User: The target is a DUF2185 domain-containing protein from Sphingobacterium, possibly just one domain of it.

Target sequence: MELINYFSDANEAVLTTSFVLNKTDQITRVYHHLEDGMWEFISDRAVEESDYKVISMEEILNTDEELLSLSDMERGFFAYRKEPNGTFEIKPSIL

Starting minibinder, 69 residues: MSEYIKKAIRYRVLLRKLIKKLEEGKVSEEVIEEIMAHEAKSPSEKELDKLIDMLENDPDKAIEYFKKQ

In silico complex, binder last:
Amino acid sequence: MELINYFSDANEAVLTTSFVLNKTDQITRVYHHLEDGMWEFISDRAVEESDYKVISMEEILNTDEELLSLSDMERGFFAYRKEPNGTFEIKPSIL
Amino acid sequence: MSEYIKKAIRYRVLLRKLIKKLEEGKVSEEVIEEIMAHEAKSPSEKELDKLIDMLENDPDKAIEYFKKQ
Repeated sequence: MELINYFSDANEAVLTTSFVLNKTDQITRVYHHLEDGMWEFISDRAVEESDYKVISMEEILNTDEELLSLSDMERGFFAYRKEPNGTFEIKPSIL
Repeated sequence: MSEYIKKAIRYRVLLRKLIKKLEEGKVSEEVIEEIMAHEAKSPSEKELDKLIDMLENDPDKAIEYFKKQ
């Protein structure tokens, strides 16, 4: 899909939760991890470890077009929005 | 999934459980907000080892650590 061209690898493994995948929750928090470059897309919900799922970058990008605004977010940054349909605020995730 | 990411997930699960427990207690909203700010952080793998150990074995020590940050 056209959205995938904004990220480096559509088949890249990313993290999310089952609640995001089944559309119960919307994405409000995004990490681009410094240590290994993993992307993580999660909601406000306090989940258990077993709720985490690994999917493709392509699959998660199809859930929310606003994620395209994060395509140039570097490793070591965190994106947050208070409202599920709001604009992400990006800040460093270290210190 | 890398070892770092497994630890990062474990850390956030433990951190959210701590926050939830503090919200049920008499801990001030300011202290809770300070601890919630650490949710945005991505500690190094060595820091994660320390944080996970504190959260699992001595939650009061973890609270004091977060308040100093």

What is the site like?

Expert: It spans strands and loops, mixing hydrophobic and aromatic residues such as Leu15, Tyr31, Tyr52 and Phe78 with acidic Glu40, Glu48 and Glu49 and basic Arg29 and Lys91. All structures and changes in binding here are computed predictions, unconfirmed by measurement.

User: In helix 1, binder Arg12 rests against target Tyr31 and forms a salt bridge with target Glu40. Would R12M improve the design?

Expert: No, it's predicted to be a lateral change, so the starting design remains the baseline. Methionine gives up the salt bridge but keeps the Tyr31 contact. That packing, along with new hydrogen bonds elsewhere, may offset the loss.

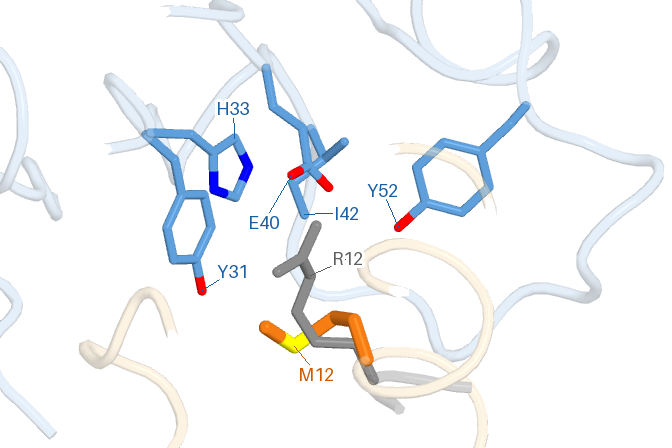
R12M near target Tyr31 and Glu40, with the old side chain gray, the new one orange and target residues blue. Only one of the repeated predictions is pictured each time, with dashes for its possible hydrogen bonds; the text follows the consensus of the predictions, so the two can differ.

User: Binder Arg10 in helix 1 pairs with target Glu49, and binder Ala40 in helix 2 touches target Phe78. What would you expect R10H+A40E to do to binding?

Expert: Probably strengthen it, and this design becomes the baseline. His10 packs against Glu49 and hydrogen-bonds to it, while binder Glu40 keeps the Phe78 contact and adds a salt bridge to target Lys91. The new charge pair plausibly helps, though neither edit can take the credit alone.

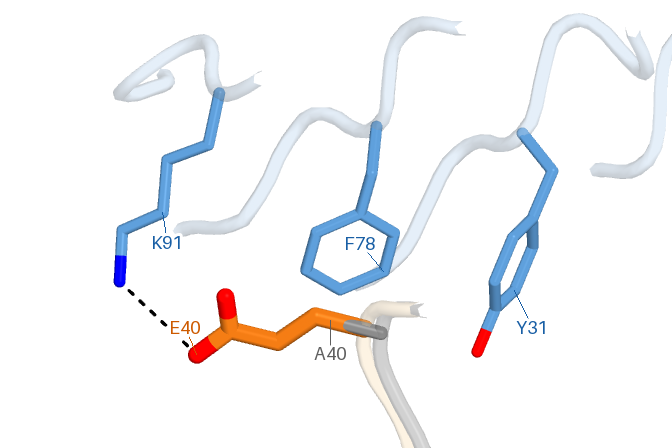
A40E near target Tyr31, Phe78 and Lys91.

User: With binder Glu40 against target Phe78 and Lys91, does E40R improve or worsen binding?

Expert: It greatly worsens predicted binding, and no reliable pose emerges. Arginine probably turns the attraction to Lys91 into repulsion.

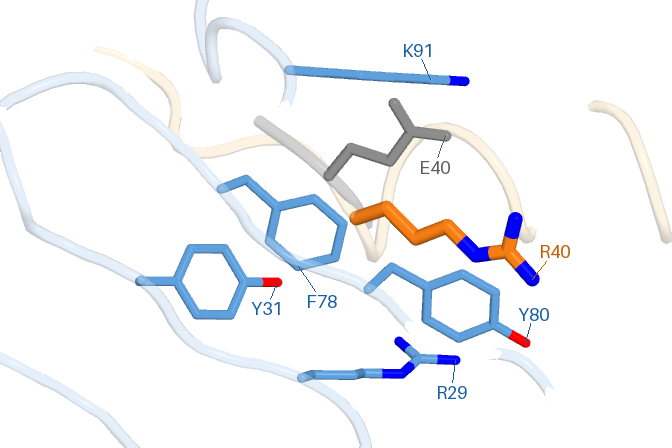
E40R near target Arg29, Phe78 and Lys91.

User: How does E40N, replacing that same partner of target Lys91, affect the thermodynamic favourability of binding?

Expert: It goes down sharply in the prediction. Asparagine still touches target Phe78, but the salt bridge and some packing elsewhere disappear. Being shorter and neutral, it seems unable to engage Lys91.

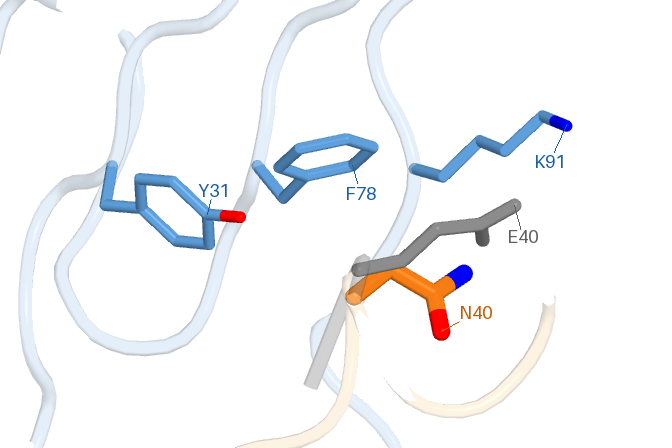
E40N near target Tyr31, Phe78 and Lys91.

User: Binder His10 hydrogen-bonds to target Glu49. Binder Arg16, also in helix 1, bonds to the backbone of target Ser43 and Arg45, close to target Arg29. Does H10Y+R16P improve binding, or is it a liability?

Expert: It's a major predicted liability, leaving no dependable pose. Proline may disrupt helix 1 and cannot donate those hydrogen bonds, but its effect can't be separated from the tyrosine's.

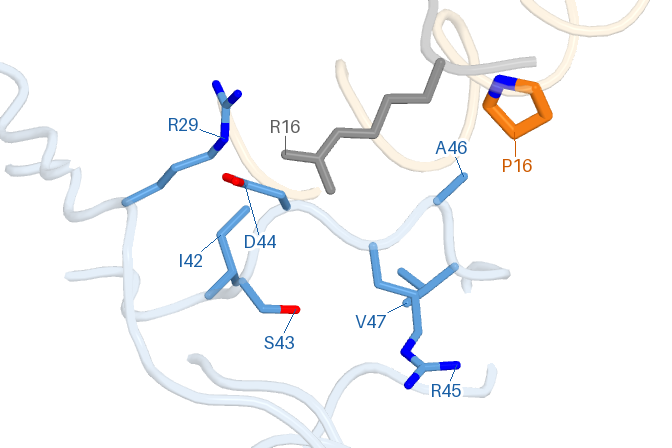
R16P laid onto the earlier design's pose, near target Arg29 and Ser43 through Val47.

User: Binder Arg12 hydrogen-bonds to target Tyr31 and Tyr52 and pairs with target Glu40. Would swapping the baseline for the R12D design be an improvement?

Expert: No, a large predicted setback. Aspartate keeps a hydrogen bond to Tyr52 but loses Tyr31 and puts a negative charge beside target Glu40, which likely repels it.

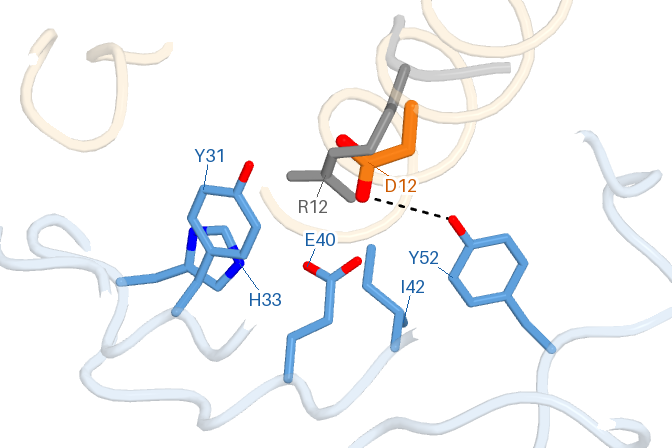
R12D near target Tyr31, Glu40 and Tyr52.

User: Back at binder Glu40, which contacts target Phe78 and Lys91, what would you expect E40Q to do to binding strength?

Expert: Probably weaken it, so glutamate stays. Glutamine retains Phe78 but loses Lys91. Since it is about the size of glutamate, this suggests that the charge itself matters.

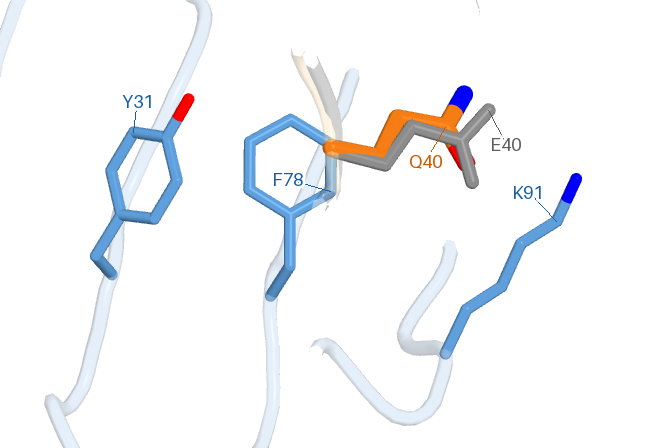
E40Q near target Tyr31, Phe78 and Lys91.

User: Binder Arg16 lies along the target's Ser43 to Ala46 stretch, near positively charged Arg29. Can you tell me whether R16K improves or worsens binding?

Expert: It improves modelled binding and joins the baseline. Lysine hydrogen-bonds to the backbone of target Asp44 and touches Ala46. It still sits near Arg29, so the contacts don't clearly explain the gain, though a slimmer side chain may fit more easily.

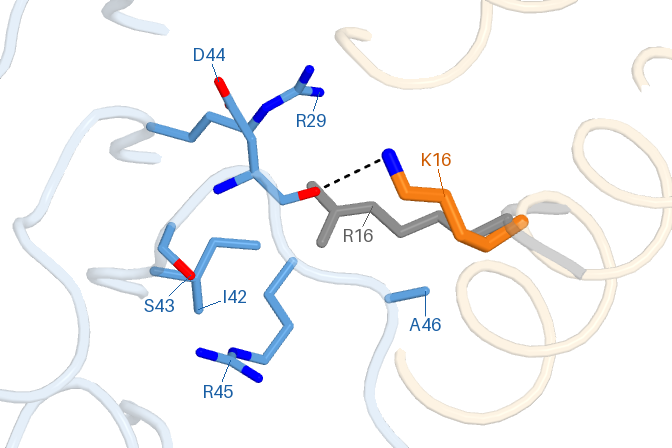
R16K near target Arg29, Asp44 and Ala46.

User: Binder Arg12 still contacts target Tyr31 and Glu40. How is the favourability of binding affected by R12E?

Expert: It's computed to go down steeply, with no trustworthy pose. As with aspartate, the likely trouble is an acid facing the target's Glu40.

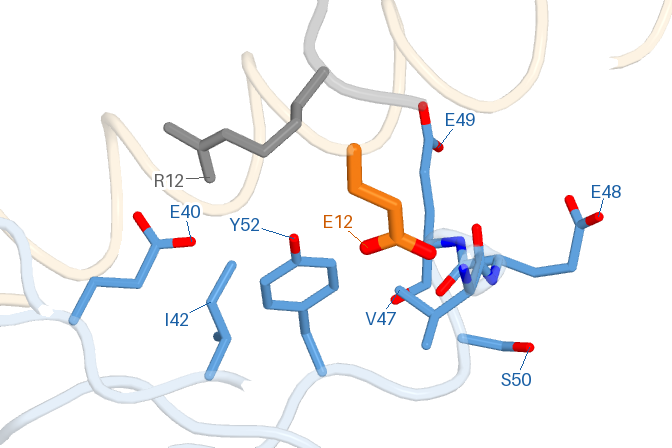
R12E laid onto the earlier design's pose, near target Glu40, Glu49 and Tyr52.

User: Does R12I, replacing the same arginine beside target Tyr31 and Glu40, improve binding, or is it a liability?

Expert: It's predicted to be a severe liability, and the binder can't be placed reliably. Lost charge alone is an unlikely explanation, since methionine is tolerated in the starting design. Short, branched isoleucine may fail to reach Tyr31 as a long, flexible chain does.

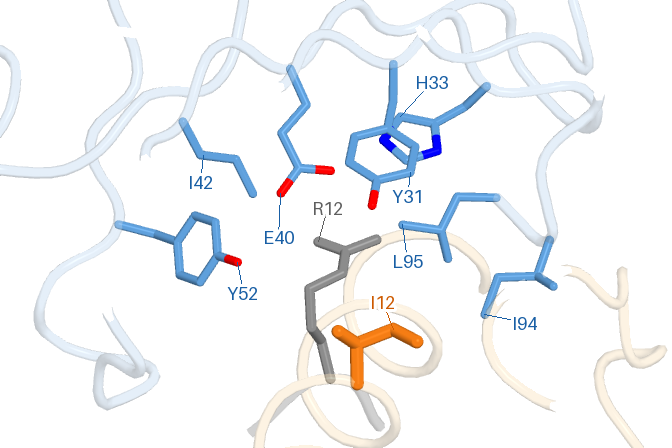
R12I near target Tyr31, Glu40 and Tyr52.

User: Binder Ile9 in helix 1 nestles against target Leu15, Glu49 and Tyr52. Would moving to I9A improve the design?

Expert: No, it's a major setback in the prediction, without a convincing pose. Alanine is probably too small to fill the space among those residues.

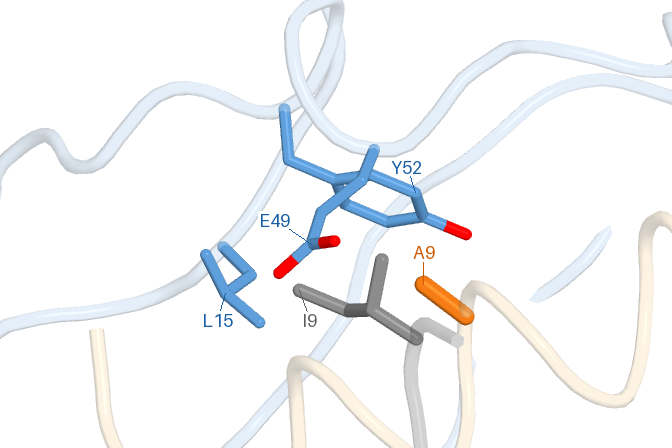
I9A near target Leu15, Glu49 and Tyr52.

User: Binder Ser44, in a loop, only grazes target Glu35. What would you expect S44Y to do to binding, if anything?

Expert: Probably weaken it greatly, so the baseline stands. There is no reliable pose to show why. The loop may lack room for a bulky ring, or depend on serine for its shape.

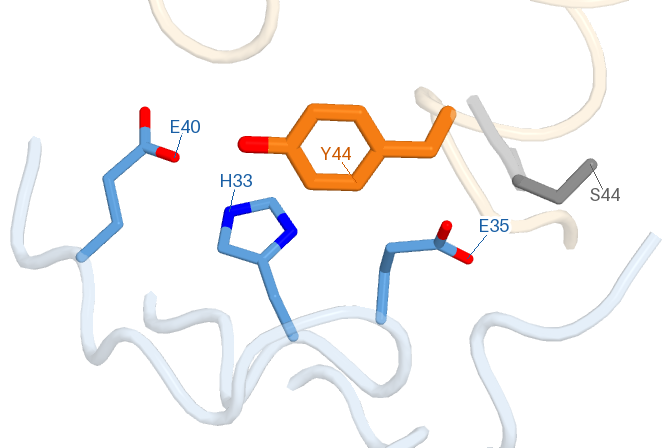
S44Y laid onto the earlier design's pose, near target His33, Glu35 and Glu40.

User: Binder His38 in helix 2 makes only marginal contact with target Leu95. Does H38F improve or worsen binding?

Expert: It improves predicted binding and is carried forward. Phenylalanine settles against Leu95, and its nonpolar ring likely suits leucine better than polar histidine does.

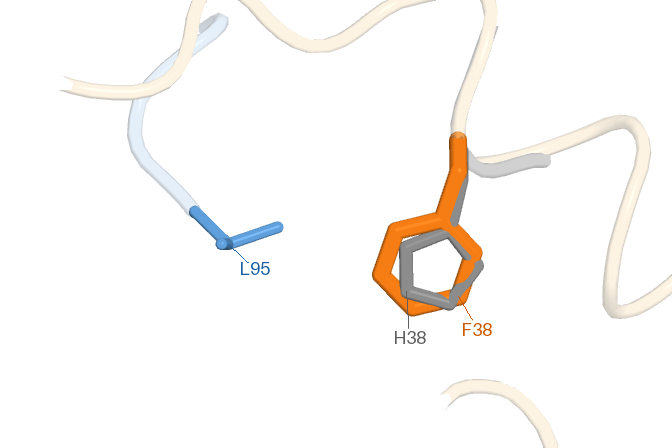
H38F beside target Leu95.

User: Binder Lys16 touches target Ala46 and the Asp44 backbone, with Arg29 nearby. How does K16Q affect the thermodynamic favourability of binding?

Expert: It's computed to go up, making this design the baseline. Glutamine keeps the Ala46 contact and hydrogen-bonds to the backbone of target Val47. It probably benefits from holding that loop without being repelled by Arg29.

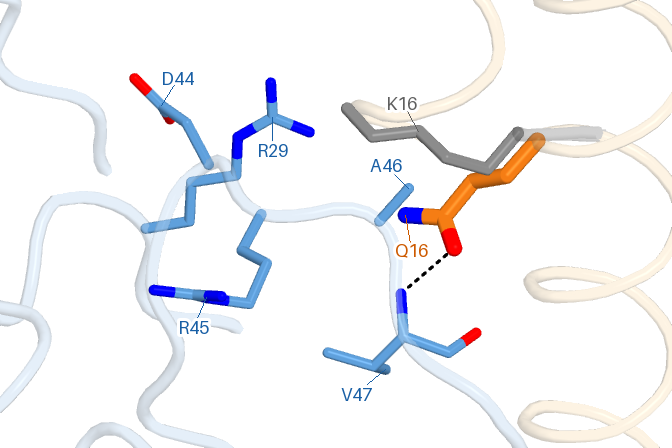
K16Q near target Arg29, Ala46 and Val47.

User: The binder's loop residue Ser42 hydrogen-bonds to target His33 and, backbone to backbone, to target Ser93. Binder Glu47 in helix 3 rests on target Leu95. Does S42L+E47Y improve binding, or is it a liability?

Expert: It's a predicted liability, and neither edit is kept. Leu42 makes backbone bonds to Ser93 and Leu95 but loses the His33 bond, while Tyr47 finds no lasting contact. Packing near the binder's N-terminus also shifts. Either edit could be responsible.

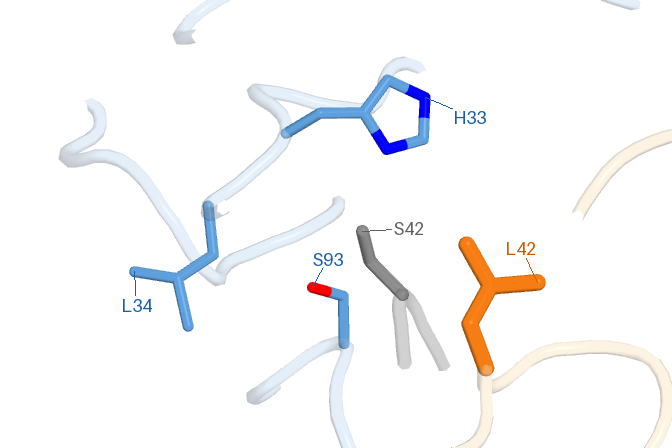
S42L near target His33, Leu34 and Ser93.

User: Binder Arg12 now lies against target Tyr31, pairs with target Glu40 and hydrogen-bonds to target Tyr52. Would R12G improve on the baseline?

Expert: No, a large setback is predicted, with no dependable pose. Glycine removes the side chain that makes those contacts and may also loosen helix 1.

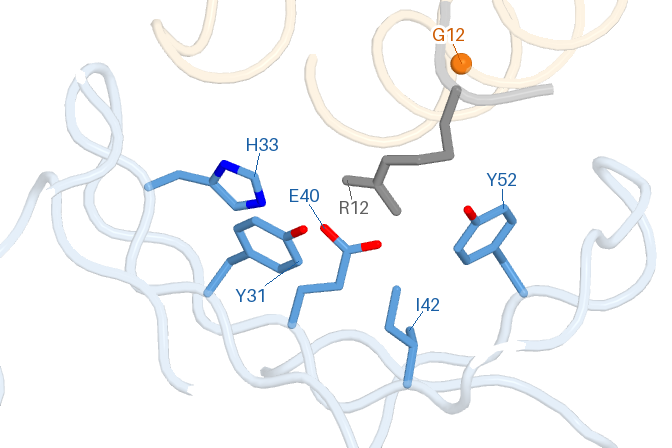
R12G near target Tyr31, Glu40 and Tyr52.

User: Which design is best overall?

Expert: The one carrying R10H+R16Q+H38F+A40E relative to the start. It is predicted to bind far better than the starting design, and its interface is modelled with confidence.

Its sequence: MSEYIKKAIHYRVLLQKLIKKLEEGKVSEEVIEEIMAFEEKSPSEKELDKLIDMLENDPDKAIEYFKKQ

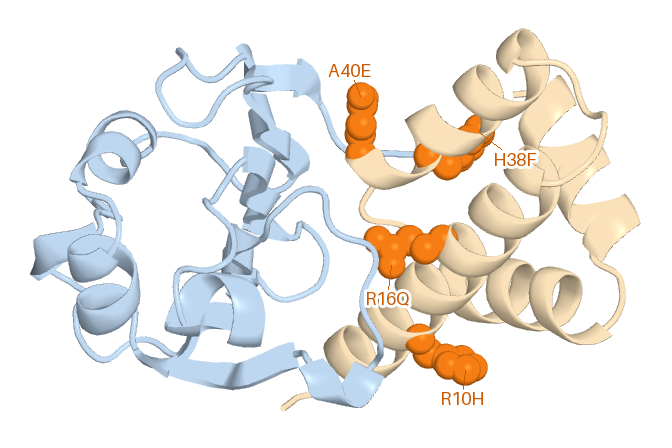
The whole final complex, with the target pale blue, the binder pale orange and side chains that differ from the start as orange spheres.

User: What does this target want from a binder?

Expert: Along binder helix 1, the predictions favor a substantial hydrophobic side chain at position 9, such as isoleucine, against target Leu15 and Tyr52. Position 12 appears to need a long chain reaching target Tyr31. Arginine also pairs with target Glu40, although methionine does about as well in the starting design. At position 16, they favor neutral glutamine, which can bond to the target's loop backbone without bringing positive charge to Arg29.

In helix 2, they favor phenylalanine at 38 against target Leu95 and glutamate at 40 beside target Phe78 and Lys91. Binder His10 and Ser42 supply hydrogen bonds to target Glu49 and His33, respectively, but no design isolates their value.

The predictions argue against acidic, short branched or absent side chains at binder position 12, shrinking Ile9, losing the negative charge at 40, and a bulky ring at 44. Proline within helix 1 is also suspect, though that evidence comes from a paired edit.